Q: The target is a DUF6894 family protein from Rhizobiaceae, possibly a single domain of it: MPGFAFGTKDADGPSPADRMFDFSGLEAAIDEAKKVLAEMALDGIPTKQDQPIWVEIFDAEFNRVAKVALQISIEIGSGRAEHS

The starting nanobody, numbered sequentially along its chain, is: QVQLQESGGGLVQAGGSLRLSCAASGGTLSIRAMGWFRQAPGKEREFVAASFLRAGLTYYADSVRGRFTISRDNAKNTVYLEMNSLKPEDTAVYYCAARTRFNLYLDDEEEYDFWGQGTQVTVSS

The predicted pose of the binder on its target:
Amino acid sequence: MPGFAFGTKDADGPSPADRMFDFSGLEAAIDEAKKVLAEMALDGIPTKQDQPIWVEIFDAEFNRVAKVALQISIEIGSGRAEHS
Amino acid sequence: QVQLQESGGGLVQAGGSLRLSCAASGGTLSIRAMGWFRQAPGKEREFVAASFLRAGLTYYADSVRGRFTISRDNAKNTVYLEMNSLKPEDTAVYYCAARTRFNLYLDDEEEYDFWGQGTQVTVSS
Repeated sequence: MPGFAFGTKDADGPSPADRMFDFSGLEAAIDEAKKVLAEMALDGIPTKQDQPIWVEIFDAEFNRVAKVALQISIEIGSGRAEHS
Repeated sequence: QVQLQESGGGLVQAGGSLRLSCAASGGTLSIRAMGWFRQAPGKEREFVAASFLRAGLTYYADSVRGRFTISRDNAKNTVYLEMNSLKPEDTAVYYCAARTRFNLYLDDEEEYDFWGQGTQVTVSS
């Protein structure tokens, strides 16, 4: 099974990609990276800074093959919702 | 308040199999990962395997990779360790552990907040 490593950036800062995980392929690794992002968001959304959190996925040769990010956007004021 | 209860340990011949279970109770909504550590006589406790409960990531010590499989049943707050191709070197007390903090270092013993009392696994030659 191919190995991928995850480098992360959460509200507390970056962590290096130094744990290798086995997946059936890149699509499976991306699906798991989305779940990692959700777990990281539960521990801390950046408070007053609009900085994304992300997971970078590296292959066994340490090439970055994907990045999955979560961004919060805030709209205040005149944005009107359509009537449903 | 989280309590962990191991079961399934015992005596088995080399090449045999055992399945350990660890059920969590009390305050279990805060648990992010569960896993197994082991301690042989005269040795330090070492990591065996762990799984996040919501993310699907699992991690294994090199000495057990390919022989042991961790799985989970989130409805029961239970993790299982299927141990195949057992060797005398696998003889140890196996401890279930649970943690409430999230990071990708599943093998970091200091991150685990709750521990079971252990179950003995003995592999005879």

A: Every structure and effect described here comes from computational prediction, with nothing measured.

Q: What does F102I do in the first trial?

A: Predicted affinity is much lower. In CDR3, F102 lies against the target's helical residues V36, E39 and M40, whereas the isoleucine variant has no reliable binding position. A smaller, branched side chain probably cannot cover that surface as the ring does.

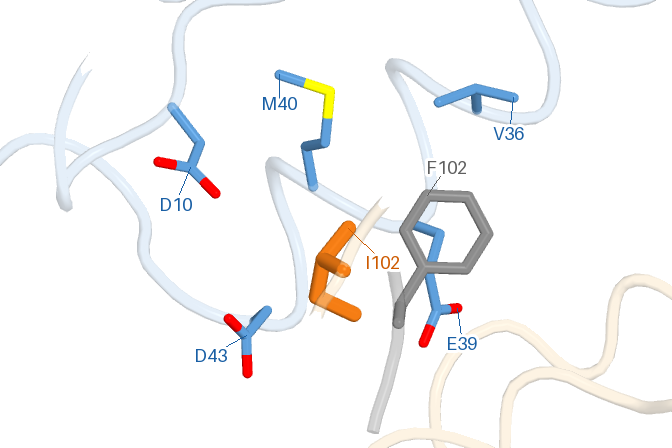
F102I is shown near target V36, E39 and M40, with the old side chain gray, the new one orange and target residues blue. Dashes in these pictures mark polar contacts in a single prediction; the text goes by what most predictions agree on, which may be fewer bonds.

Q: And F52H, in CDR2?

A: It performs about the same in silico, so the parent sequence stays. Neither side chain keeps a consistent hold on the target, which may explain the tolerance. Elsewhere, binder L57 gains a backbone hydrogen bond to target E32, while binder Y59 and R65 lose contact with target R19 and D22, respectively.

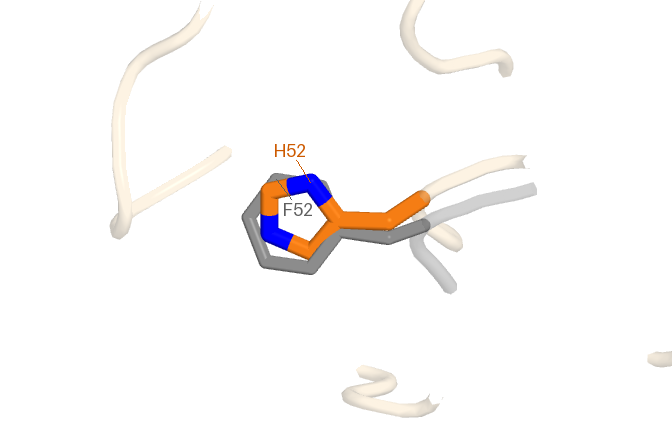
F52H is shown, with no target residue near enough to draw.

Q: How does L104M fare?

A: It underperforms badly in silico. L104, in CDR3, nestles against a hydrophobic patch made of target F6, F21 and V36; with methionine, the complex cannot be placed with confidence. Both are nonpolar, so leucine's compact, branched shape seems to matter.

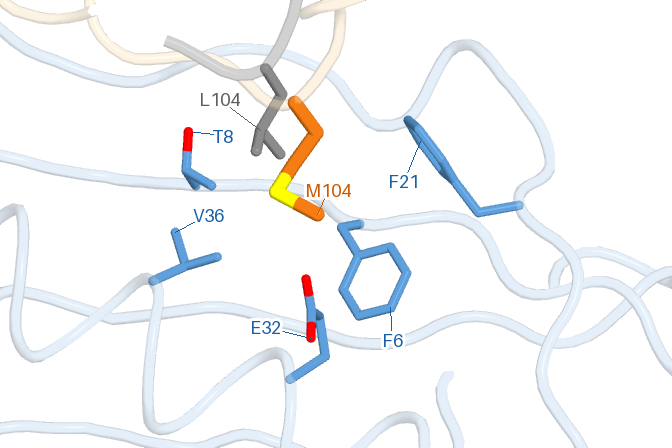
L104M is shown beside target F6, F21 and V36.

Q: What about T58I+Y105D?

A: Predicted affinity is essentially unchanged, and the pair is dropped. CDR2 position 58 only grazes target F21 either way. In CDR3, Y105 touches target D18 and R19 and hydrogen-bonds to D18. Aspartate forms a salt bridge with R19 but sits near the negative D18, so attraction and repulsion may cancel. Binder L104 also gains a backbone hydrogen bond to R19.

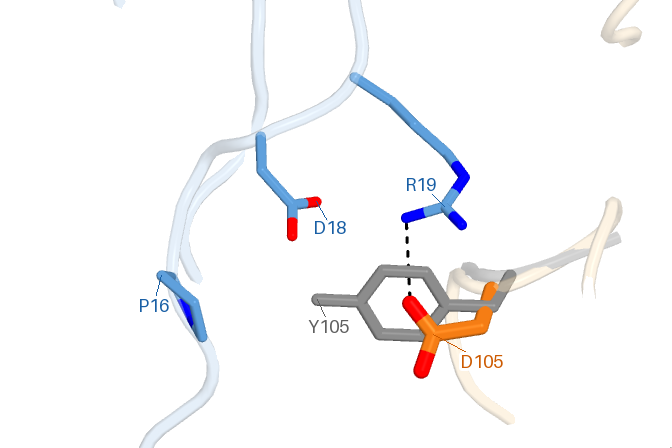
Y105D is shown with target D18 and R19.

Q: What happens with R54H+F102I?

A: The pair falls far short of the parent sequence in silico. CDR2's R54 forms a salt bridge with target E39, which mostly neutral histidine is unlikely to reproduce, and no dependable complex emerges. F102I does as much alone, however, so the cost of R54H is unknown.

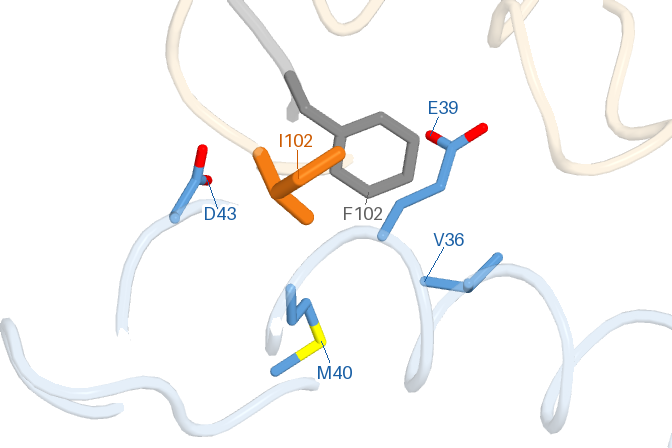
F102I is shown among target V36, E39, M40 and D43.

Q: And A55V+G56S?

A: This variant outperforms in silico and becomes the parent sequence. In CDR2, A55 touches target K35, while valine reaches V36 as well. Serine retains glycine's backbone hydrogen bond to target E32. Added nonpolar contact along the helix is a plausible reason, though the two changes are not tested separately.

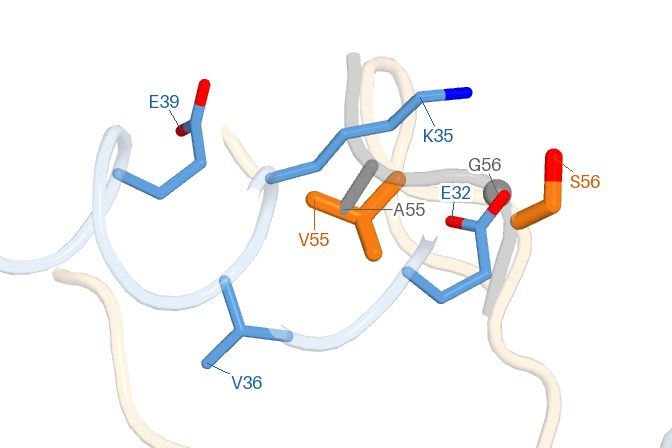
A55V+G56S is shown alongside target E32, K35 and V36.

Q: How does R54I+L57D compare?

A: Predicted affinity is far lower. Isoleucine cannot form R54's salt bridge with target E39, and aspartate puts a charge where CDR2's L57 meets the rings of target F21 and F23. Either could explain why the binder finds no convincing position.

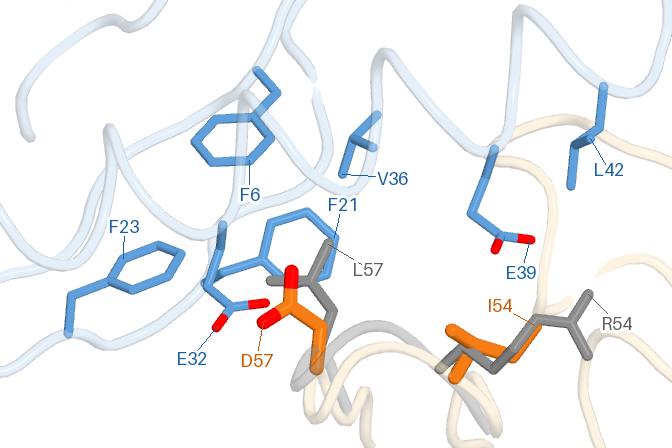
R54I+L57D is overlaid on the parent sequence's pose, near target F21, F23 and E39.

Q: What does R32M+Y105A do?

A: It underperforms in silico. R32, in CDR1, forms salt bridges with target E39 and D43, hydrogen-bonds to the E39 backbone and touches L42. Methionine merely brushes the two acids, while A105 loses the bond to target D18 and hardly reaches R19. Binder V55, L57 and F102 gain contacts, and L104 loses target V36. The missing salt bridges are a likely cause, but Y105A could contribute.

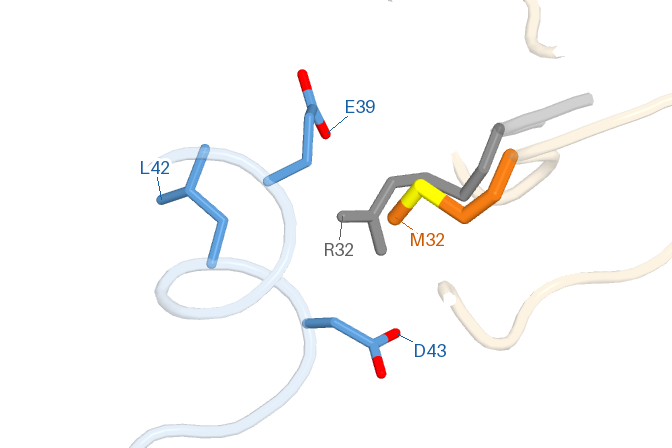
R32M is shown facing target E39, L42 and D43.

Q: And L57I?

A: Predicted affinity is higher, so this change joins the parent sequence. Leucine touches target F21 and F23; isoleucine adds F6, and binder Y59 and L104 gain contact with F21. Branching closer to the backbone apparently suits this aromatic cluster.

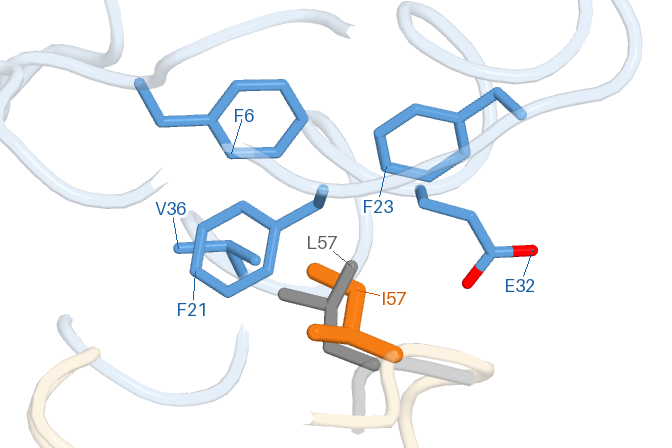
L57I is shown against target F6, F21 and F23.

Q: What comes of R32N+I57N?

A: The variant underperforms by a wide margin in silico. Short, neutral asparagine cannot replace R32's salt bridges to target E39 and D43, and at 57 it presents a polar amide to three phenylalanines. The predicted placement becomes unreliable, and either change could be responsible.

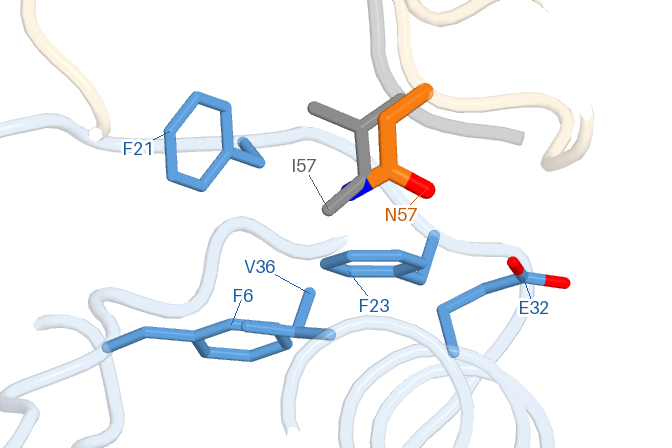
I57N is overlaid on the parent sequence's pose, beside target F6, F21 and F23.

Q: What about R32L?

A: With leucine there, predicted affinity is lower. It only skims target E39 and D43, losing both salt bridges, the hydrogen bond and the L42 contact. As a single change, it isolates arginine's contribution, which probably comes from its charge and reach.

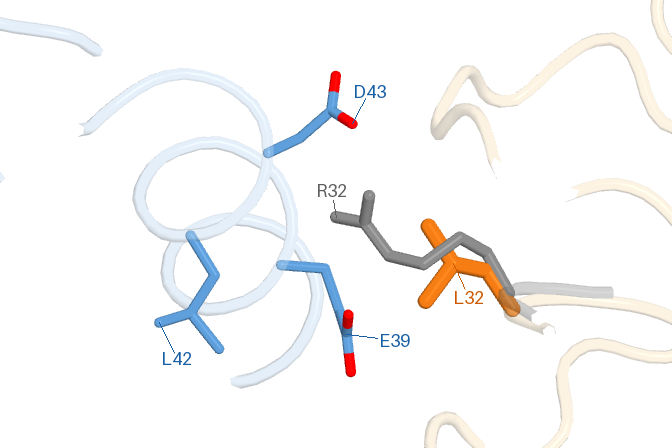
R32L is shown with target E39, L42 and D43.

Q: And Y105Q?

A: It is level with the parent sequence in silico and is not kept. Glutamine still rests against target R19 but gives up D18, suggesting that tyrosine's hydrogen bond there adds little.

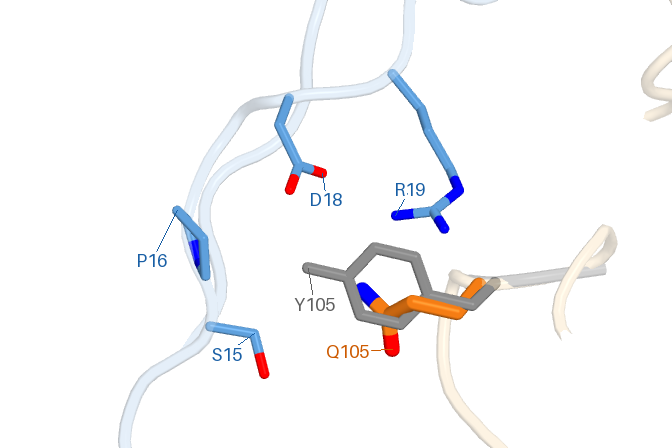
Y105Q is shown near target D18 and R19.

Q: How does R32Y+R54K do?

A: Predicted affinity is sharply lower. Both new side chains touch target E39, but all the salt bridges from these positions disappear, although lysine is still positive. Binder F102 gains contact with target D43. The acidic patch seems to favor arginine's longer reach and multiple hydrogen-bond donors, though the loss cannot be divided between the changes.

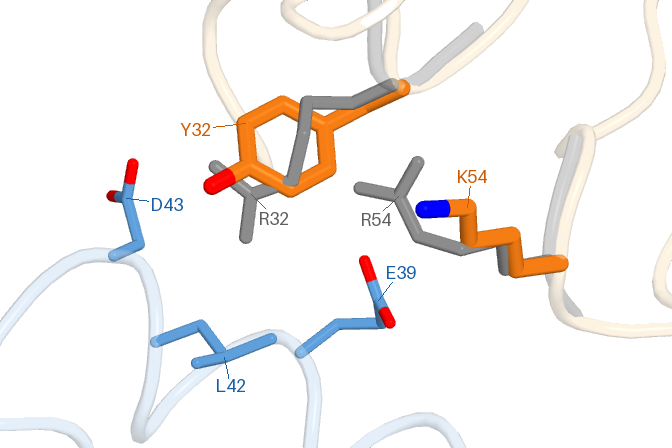
R32Y+R54K is shown opposite target E39, L42 and D43.

Q: What is the effect of I57L+Y105A?

A: The pair underperforms in silico. Leucine touches the same three target phenylalanines as isoleucine, but binder L104 loses target F21, and A105 keeps only a faint contact with R19. This fits the earlier preference for I57, without separating out alanine's effect.

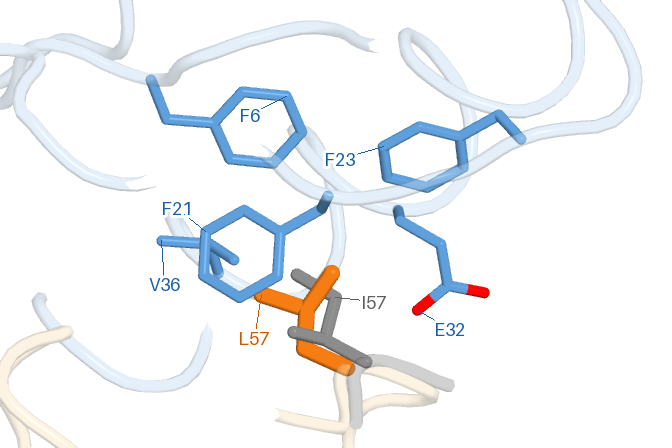
I57L is shown next to target F6, F21 and F23.

Q: And R99M+Y105A?

A: Predicted affinity is higher, and both changes enter the parent sequence. CDR3 position 99 makes no lasting target contact with either side chain. A105 gives up target D18 and scarcely meets R19, and binder L104 loses target V36. The contacts do not explain the gain, and neither change can take the credit alone.

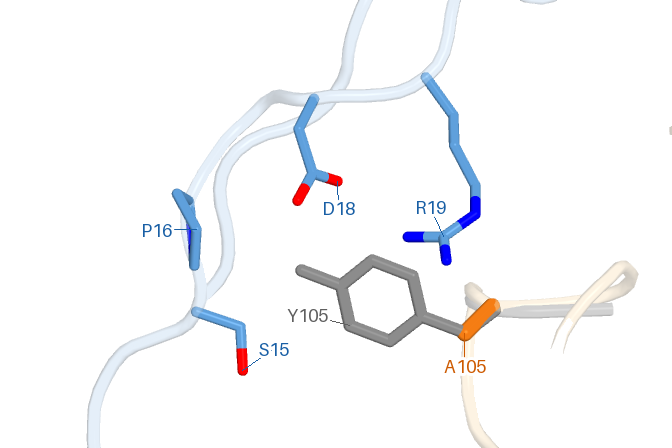
Y105A is shown with target D18 and R19.

Q: What does Y59R do?

A: It underperforms heavily in silico and is discarded. Y59, in CDR2, lies against target R19 and F21. Arginine touches both but brings a positive charge close to R19, probably causing repulsion. Binder V55 and S56 lose their packing against target E32, and framework R65 loses its salt bridge with target D22, though binder L104 regains target V36.

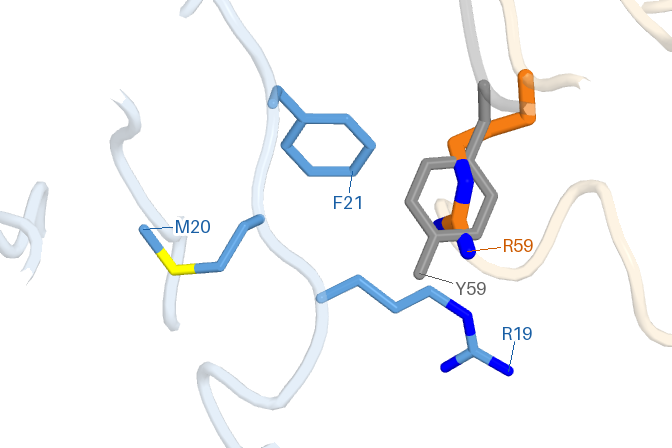
Y59R is shown beside target R19 and F21.

Q: Which design is best overall?

A: The one carrying A55V+G56S+L57I+R99M+Y105A, with a confidently modelled interface and much higher predicted affinity than the start: QVQLQESGGGLVQAGGSLRLSCAASGGTLSIRAMGWFRQAPGKEREFVAASFLRVSITYYADSVRGRFTISRDNAKNTVYLEMNSLKPEDTAVYYCAAMTRFNLALDDEEEYDFWGQGTQVTVSS

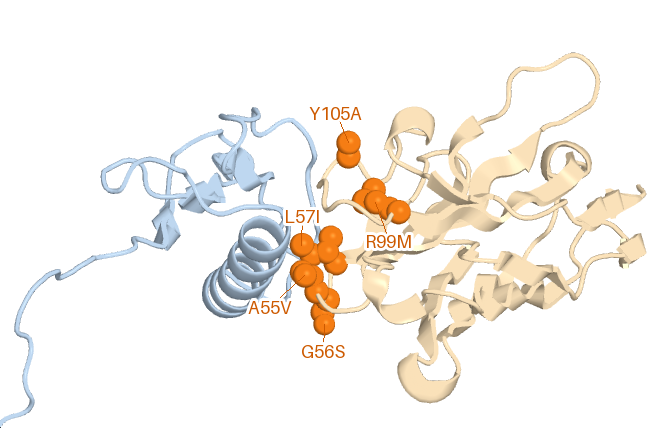
The whole final complex is shown with the target pale blue, the binder pale orange and side chains that differ from the start as orange spheres.

Q: What does this target want from a binder?

A: The predictions favor closely fitting nonpolar side chains flanked by complementary charges. Binder I57 and L104 cover the target's aromatic cluster of F6, F21 and F23, while F102 lies across V36 and M40. Shape counts, since even the nonpolar changes F102I and L104M are very costly. Binder V55 and S56, favored as a pair, line the helix at target E32, K35 and V36.

Around that core, the predictions favor arginine at binder 32, facing target E39 and D43, and probably at 54, facing E39, although 54 is never changed alone. Binder Y59 rests on target R19 and F21. Binder D107 and R65 pair with target R19 and D22, respectively, but their importance is untested. Binder positions 52, 58 and 105 appear more forgiving.

Avoid removing the arginines at the acidic patch, placing positive charge at binder 59 beside target R19 and, on the evidence of paired changes only, putting polar side chains at binder 57.